# Side-chain edits in a nanobody against an RpiR family regulator

The target was an RpiR family transcriptional regulator, possibly a single domain of the full protein.

Target sequence: MFSNQVLNQFSELDYEVYNFILKNSEKIPYMTIREFANEAHVSTTTIARFCRKVNCNGFSEFKIRYKMEQESTKPMKQGFDSSSIIDFFQRIETESFHEQLKSIANIIAEKKQIIFLGIGNSGIIAEYASRYFCNIGIFATGINNPMFPINLEFPKESIIIILSVEGETDILIENSELIKQCNSTVVSITNSKNSTLAKISDYNISYYIQRERTVYKKMKVDITSQLPAVYIVEALAKLAVQRKQG

Starting nanobody: EVQLVESGGRLVRTGGSLRLSCAASGYTSGSNITGWFRQAPGKEREVVAAINLRLGDTWYADSVKGRFTISRDNAKNTVYLQMNSLKPEDTAVYYCARPRGGNTFDFSPSEFGYWGQGTQVTVSS

Co-folded model of the target and the binder:
Amino acid sequence: MFSNQVLNQFSELDYEVYNFILKNSEKIPYMTIREFANEAHVSTTTIARFCRKVNCNGFSEFKIRYKMEQESTKPMKQGFDSSSIIDFFQRIETESFHEQLKSIANIIAEKKQIIFLGIGNSGIIAEYASRYFCNIGIFATGINNPMFPINLEFPKESIIIILSVEGETDILIENSELIKQCNSTVVSITNSKNSTLAKISDYNISYYIQRERTVYKKMKVDITSQLPAVYIVEALAKLAVQRKQG
Amino acid sequence: EVQLVESGGRLVRTGGSLRLSCAASGYTSGSNITGWFRQAPGKEREVVAAINLRLGDTWYADSVKGRFTISRDNAKNTVYLQMNSLKPEDTAVYYCARPRGGNTFDFSPSEFGYWGQGTQVTVSS
């Protein structure tokens, strides 16, 4: 798609877009036009014009054709693309994200009862998180059952950490409201800070990884990576131990 | 939709004290974080302090720790910033704000969607 004919028609601004694409080739297929504009320091209008110069009707078509061209020329990566995970780790290399983790870990370190809660894949990560905490010396419980009775009185010194990629699961939202009636702390770990669960939680950690779906027997199945959630729970455990030892 | 109104800004001498107020009205839905921000002439807006209104947890920028205290009166829907031992470097327009999305410990101004009009604090030498 980047022939000599096309390249010869590029302005300086088109070359800035082109150079950003070359430097970030693995993540381009998974970016929105707005994310691209922000990271490349250009307008969405500039990106749209660039896409037309390479014979695409827009950024969505450009991403599809770009990904197809990469796949036709690369050694096999059968159904796996690590670019979204690499992008996540690059984005969290900030003082702001570290301070978010540290602030939540400080709260965890002061609580007597730590509970991880989730459903499906996130429920498995909740069980993993509680075992990881126990292994590092902090007692925690993992619940992978949405029907768990939350009428139990939680002491004021408890914290419930709810894992949900989408953050729109009704039973988890209901559970968070019931937990807040017990004066317990509710923390959510979600893909977006704008989800319902994130908004009603006392605190939220969000990771903004590319959503992934597949079709299985005519059903759309969410296969979004849990690796950011795994990293976050492990980081929280380590930071909480450091807080208790300091 | 929440509306925020700051008050209490004025001229004070170095070493003086001042209390700012942030009155909230409108929707009081799930957001529990209220932050105080400031913007000095020629500088970017920066966070000063934040509070969780339900839990009472507080956060302070290093530059104001020990001098400033954020507090709440939930019955009045009001958040306060008590500023002690004021320095000329504290001269700024002070804003209160609430997050655009969930209650995160990301206090970048871009993460806040509801802002007051601001109140001027001037600290003379």
């Amino acid at each position: 798609m980047f022939s000599n004919q096309v390249l010869n028609q590029f302005s300086e601004l088109d070359y800035e877009v082109y150079n950003f694409i070359l430097k970030n080739s693995e993540k381009i297929p998974y970016m929105t036009i707005r994310e691209f504009a922000n990271e490349a320091h250009v307008s969405t209008t500039t990106i749209a014009r660039f896409c037309r110069k390479v014979n695409c009707n827009g950024f969505s078509e450009f991403k599809i054709r770009y990904k197809m061209e990469q796949e036709s020329t690369k050694p096999m990566k059968q159904g796996f693309d690590s670019s979204s995970i690499i992008d996540f780790f690059q984005r969290i290399e900030t003082e702001s994200f570290h301070e978010q983790l540290k602030s939540i870990a400080n709260i965890i370190a002061e609580k007597k009862q730590i509970i991880f809660l989730g459903i499906g894949n996130s429920g498995i990560i909740a069980e993993y998180a509680s075992r990881y905490f126990c292994n590092i010396g902090i007692f925690a419980t993992g619940i992978n059952n949405p029907m768990f009775p939350i009428n139990l009185e939680f002491p004021k010194e408890s914290i419930i950490i709810i894992l949900s990629v989408e953050g729109e699961t009704d039973i988890l939202i209901e559970n968070s409201e019931l937990i807040k009636q017990c004066n317990s702390t509710v923390v959510s770990i979600t893909n977006s800070k704008n989800s319902t669960l994130a908004k009603i939680s006392d605190y939220n950690i969000s990771y903004y990884i590319q959503r992934e779906r597949t079709v299985y027997k005519k059903m759309k199945v969410d296969i979004t990576s849990q690796l950011p959630a795994v990293y976050i729970v492990e980081a929280l455990a380590k930071l909480a131990v450091q807080r208790k030892q300091g | 939709e929440v509306q925020l109104v700051e008050s209490g800004g004025r001229l004070v001498r170095t070493g003086g004290s001042l209390r700012l107020s942030c009155a909230a009205s409108g929707y009081t839905s799930g957001s529990n974080i209220t932050g105080w921000f400031r913007q000095a002439p020629g500088k970017e807006r920066e966070v000063v302090a934040a509070i969780n209104l339900r839990l009472g947890d507080t956060w302070y920028a290093d530059s104001v720790k020990g001098r400033f205290t954020i507090s709440r009166d939930n019955a009045k829907n009001t958040v306060y910033l008590q500023m002690n031992s004021l320095k000329p470097e504290d001269t700024a327009v002070y804003y209160c704000a609430r997050p655009r999305g969930g209650n995160t410990f990301d206090f970048s101004p871009s993460e806040f969607g509801y802002w007051g009009q601001g109140t001027q604090v001037t600290v003379s030498s």

All structures and outcomes here came from computation, and none was measured. Numbering runs sequentially along each chain and follows no antibody scheme.

The site centred on the target's S201–N204 loop and strand, with neighbouring helices. In the binder's CDR2, N52, L55 and D57 gathered around target Y203, while R54 formed a salt bridge with target D202. In CDR3, N103 paired its backbone with target N204, and F105 lay between target Y203 and a helix.

## 1. D57L

The D57L variant was predicted to be a worse binder than the starting design. Binder D57 had rested against target Y203 and hydrogen-bonded to it, whereas the variant could not be placed reliably. Leucine's side chain cannot form that bond, a plausible cause. The edit was dropped.

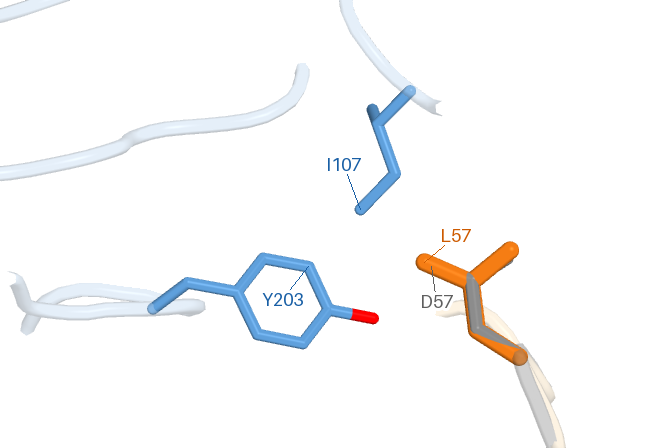
D57L laid onto the earlier pose, with the old side chain gray, the new one orange, and target I107 and Y203 blue. Here and below, any dashes link polar atoms that lie close in one sampled model; only those that persist from model to model count as bonds in the text.

## 2. N103S

With N103S, the modelled complex stayed about as strong as before. Serine lost asparagine's hydrogen bond to the backbone of target S201 but preserved the backbone pairing with target N204, which apparently sufficed in this setting. The starting design was retained.

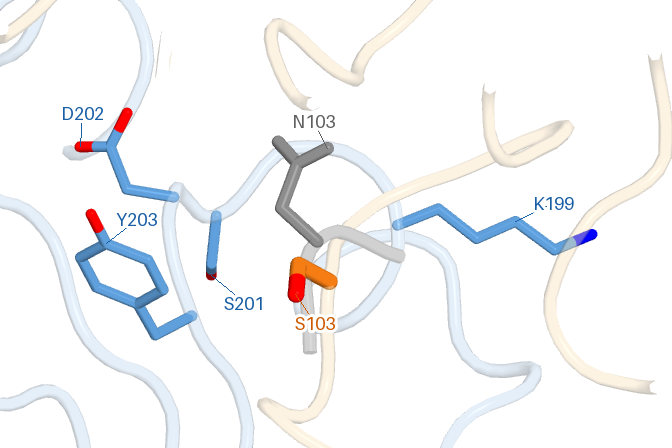
N103S beside target K199, S201, D202 and Y203.

## 3. N103R

The binder next received N103R, and predicted binding declined. No dependable pose emerged to show what became of the bonds to target S201 and N204. Arginine may have been too long for a spot where the two backbones met, and it was not kept.

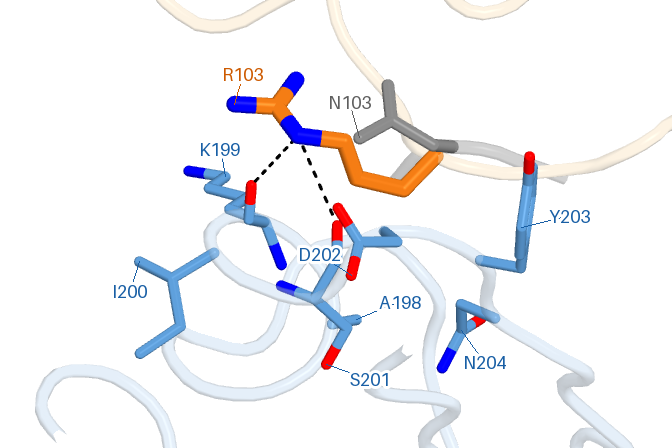
N103R along target residues A198 to N204.

## 4. T104S

Relative to the best design so far, T104S made the predicted interaction neither stronger nor weaker. Binder T104 had leaned on target N204, while serine only grazed target Q100 and N204. Threonine's extra methyl group therefore seemed to contribute little. The starting design stood.

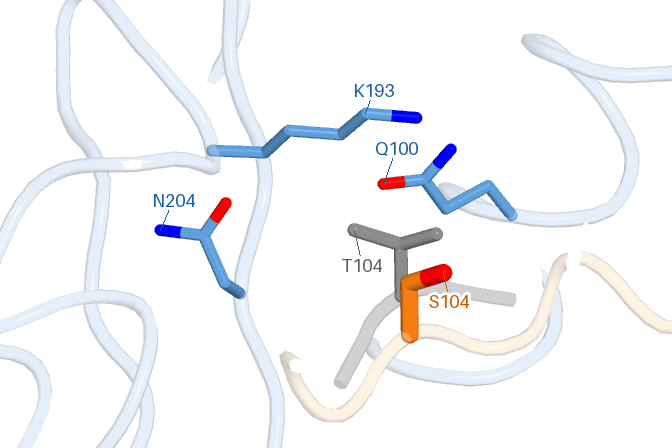
T104S near target Q100, K193 and N204.

## 5. N32Q/G101Q

The computed grip of the N32Q/G101Q variant neither tightened nor loosened. Binder N32 had brushed target K180 and D202, and Q32 found no lasting partner. Binder Q101, like the glycine before it, only skimmed target N194 and K199, while binder T104 lost its packing against target N204. Neither edit was carried forward.

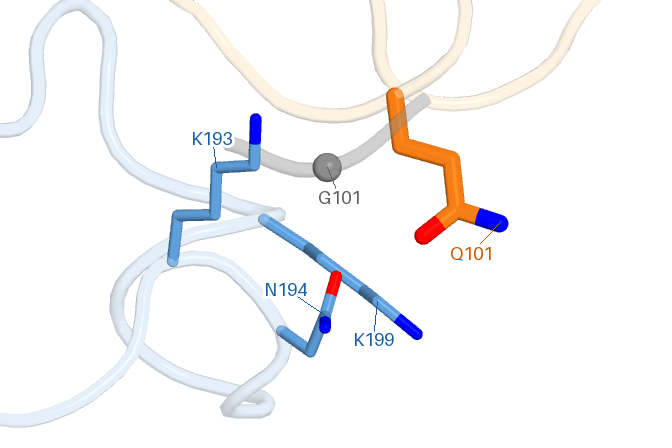
G101Q near target K193, N194 and K199.

## 6. G30Y/N32Y

Where G30Y/N32Y was made, predicted affinity climbed. Both CDR1 positions had made only glancing contact. Now Y30 hydrogen-bonded to target E177 and lay against E177 and I200, while Y32 hydrogen-bonded to target K180 and covered S201 and D202.

Tyrosine offers a broad ring tipped with a hydroxyl, which probably suited this mixture of charged and nonpolar surface. The trial did not separate the two contributions. Both edits entered the best design so far.

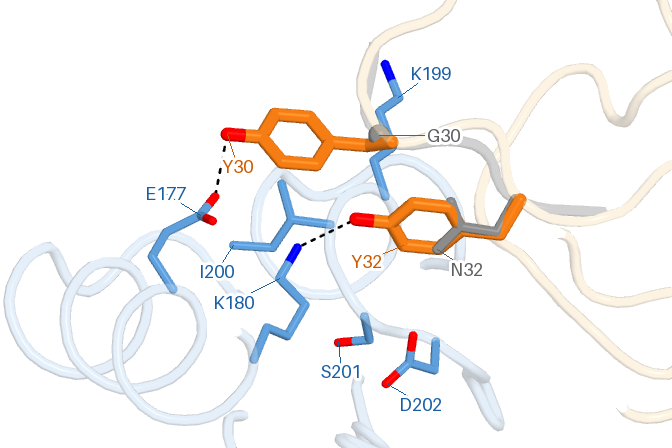
G30Y/N32Y with target E177, K180 and K199 to D202.

## 7. N103V

The N103V variant was predicted to be a far worse binder than the best design so far. Valine lost the bond to target S201, paired its backbone with target D202 as well as N204, and touched Y203. The pose shifted, and binder Y30 and Y32 lost their hydrogen bonds. A side chain that branches close to the backbone may have fitted poorly here, with consequences for another loop. N103 was retained.

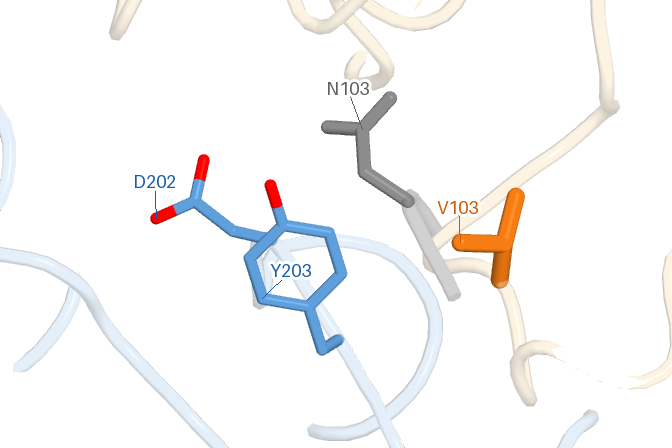
N103V beside target D202 and Y203, with the old binder laid onto the new pose.

## 8. G113D

Owing to G113D, the modelled complex strengthened. Glycine had no stable contact, and aspartate only just reached target K27. Elsewhere, binder D106 gained a salt bridge with target K23, while binder G102 lost its backbone bond to target K193. Added negative charge near these lysines may have helped, although the direct contact was too faint to explain the gain. D113 was carried forward.

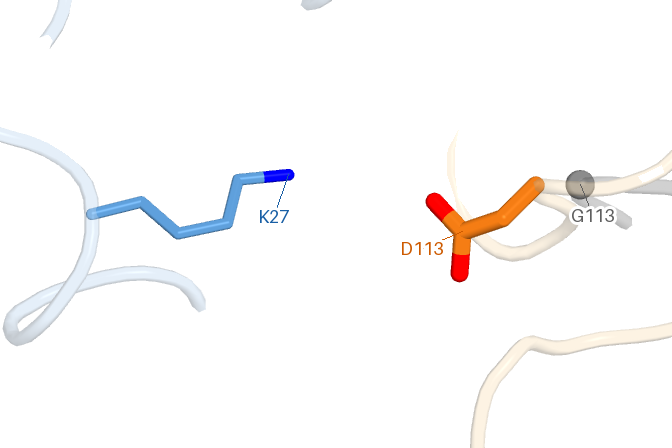
G113D near target K27.

## 9. L55Y/N103I

The binder was changed by L55Y/N103I, and the outcome was a steep decline in predicted binding. Binder L55 had nestled among target T185, D202 and Y203, and N103 had bonded to target S201 and N204. The variant's placement was uncertain. Tyrosine's bulk, isoleucine's branching or both could have been responsible, and both edits were discarded.

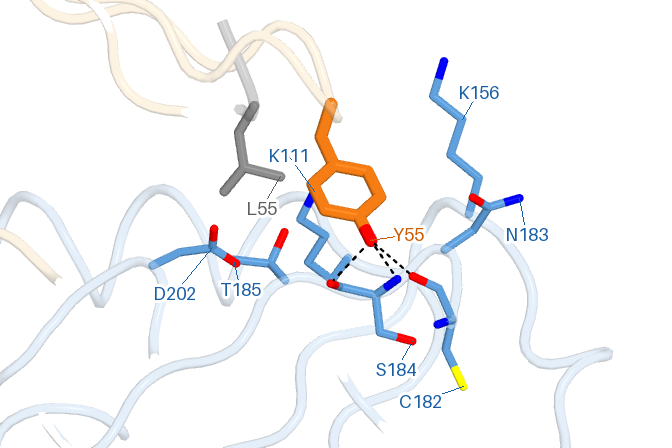
L55Y amid target residues including N183, S184, T185 and D202.

## 10. Y30L/G101A

Compared with the best design so far, Y30L/G101A made the predicted interaction much weaker. Leucine kept none of tyrosine's contacts with target E177 and I200, and the salt bridge from binder D106 to target K23 disappeared. New contacts, including binder A101 against target K199, apparently did not compensate. Losing tyrosine was a plausible cause, but neither edit was isolated, and neither was kept.

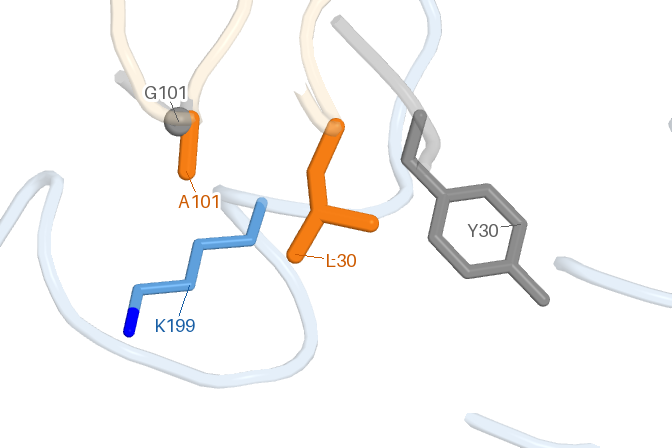
Y30L/G101A with target K199, the old binder laid onto the new pose.

## 11. N103I/T104V

The expected grip of the N103I/T104V variant loosened greatly. The original pair had engaged target S201 and N204, whereas the variant yielded no trustworthy pose. This echoed the result for valine at binder position 103, although T104V could have shared the blame. The best design so far was unchanged.

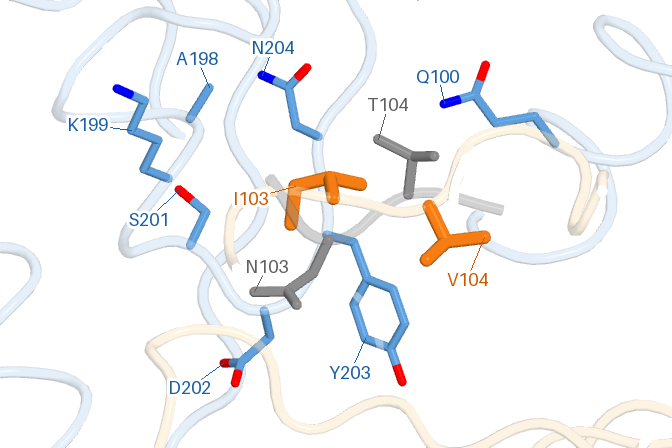
N103I/T104V with target residues including Q100 and S201 to N204.

## 12. Y30S

Where Y30S was made, computed affinity fell. Serine touched target K199 and I200 but lost both the packing and the hydrogen bond with E177. Binder G102 regained its bond to target K193 without rescuing the result. This single edit suggested that a hydroxyl alone was insufficient and that tyrosine's reach mattered. Y30 stayed.

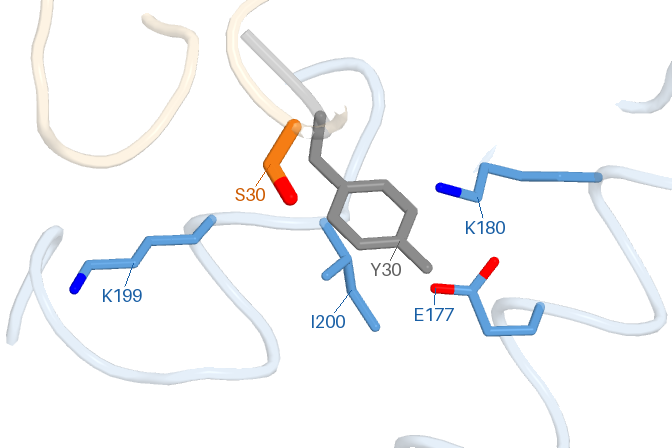
Y30S near target E177, K180, K199 and I200.

## 13. F105L

The F105L variant was predicted to bind the target better than the best design so far. Leucine retained contact with target Q100, S103, I104 and Y203, giving up I107. Binder W59 now met target Y203, binder N103 met target D202, and binder G102 recovered its bond to target K193, though binder D57 and T104 lost some packing. The smaller hydrophobic side chain may have let the surrounding loops settle more comfortably. L105 was adopted.

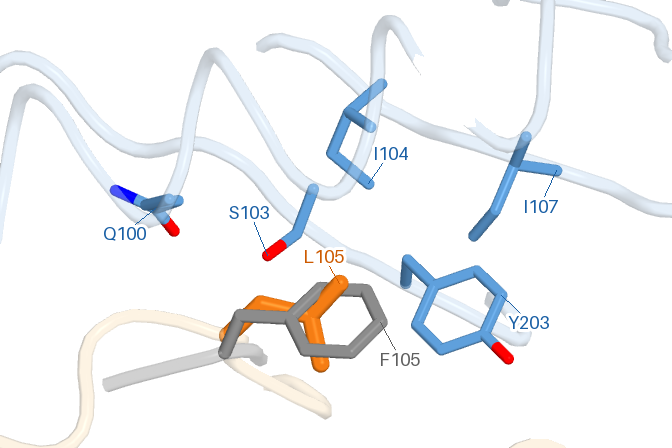
F105L among target Q100, S103, I104, I107 and Y203.

## 14. L55P

The edit L55P was made, and predicted binding dropped sharply. Proline still touched target Y203 but no longer T185 or D202, and binder Y30 lost hold of target E177. Proline's short reach and constrained backbone may both have disturbed the fit of CDR2. L55 was retained.

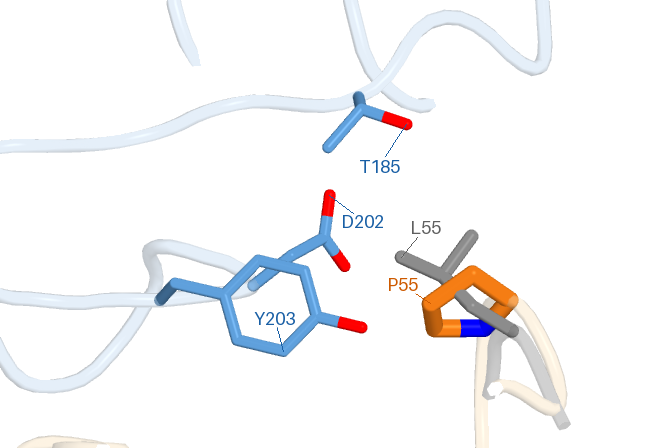
L55P beside target T185, D202 and Y203.

## 15. N103S

Owing to N103S, the modelled complex weakened greatly against the best design so far. Serine made backbone bonds to target D202 and N204 but lost asparagine's bond to S201 and its packing against D202. Binder Y30, Y32 and I33 also lost packing contacts, and the edit was rejected.

The same edit had been neutral in trial 2. The interface had perhaps come to depend more on asparagine, so tolerance in one design was no guarantee of tolerance in another.

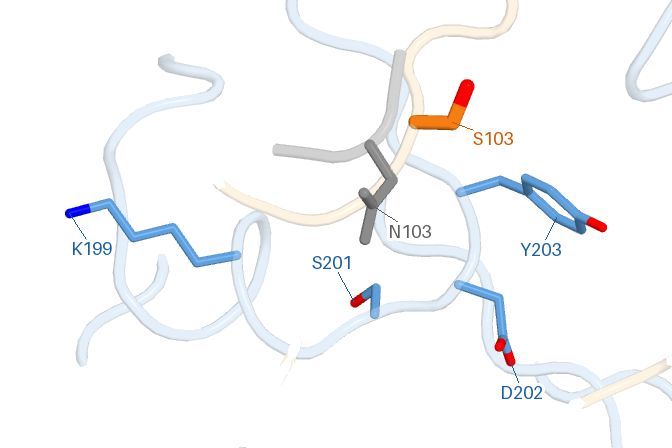
N103S with target K199, S201, D202 and Y203.

## The resulting design

The overall best design carried G30Y/N32Y/F105L/G113D. It was predicted to bind far better than the start, with a confidently modelled interface in which binder D113 formed a salt bridge with target K193.

Final sequence: EVQLVESGGRLVRTGGSLRLSCAASGYTSYSYITGWFRQAPGKEREVVAAINLRLGDTWYADSVKGRFTISRDNAKNTVYLQMNSLKPEDTAVYYCARPRGGNTLDFSPSEFDYWGQGTQVTVSS

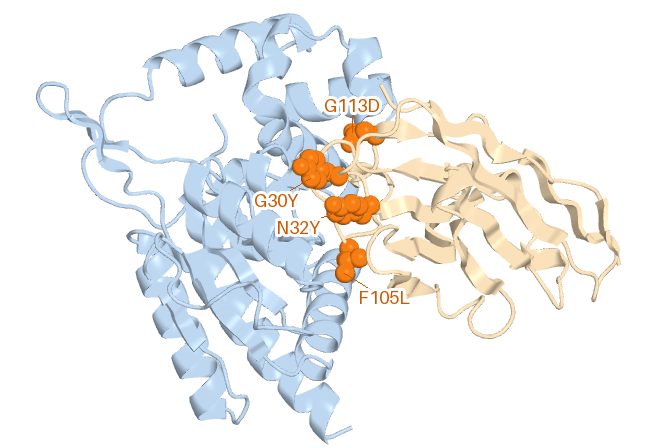
The whole final complex, with the target pale blue, the binder pale orange and the side chains of G30Y/N32Y/F105L/G113D as orange spheres.

## What the predictions favored

The predictions favored a binder anchored around target S201–N204. Binder N103 supplied a compact side chain that bonded to the target's backbone, L55 supplied nonpolar packing, and D57 gave target Y203 a hydrogen-bond partner. Around that core, they favored the tyrosine pair at binder positions 30 and 32, reaching target E177 and K180, along with leucine over phenylalanine at binder 105 and aspartate at binder 113 near the target's lysines.

In the binder, they argued against arginine or branched hydrophobic residues at 103, and against serine there once the other edits were present. They also disfavored proline at 55, leucine at 57 and a shorter side chain in place of Y30.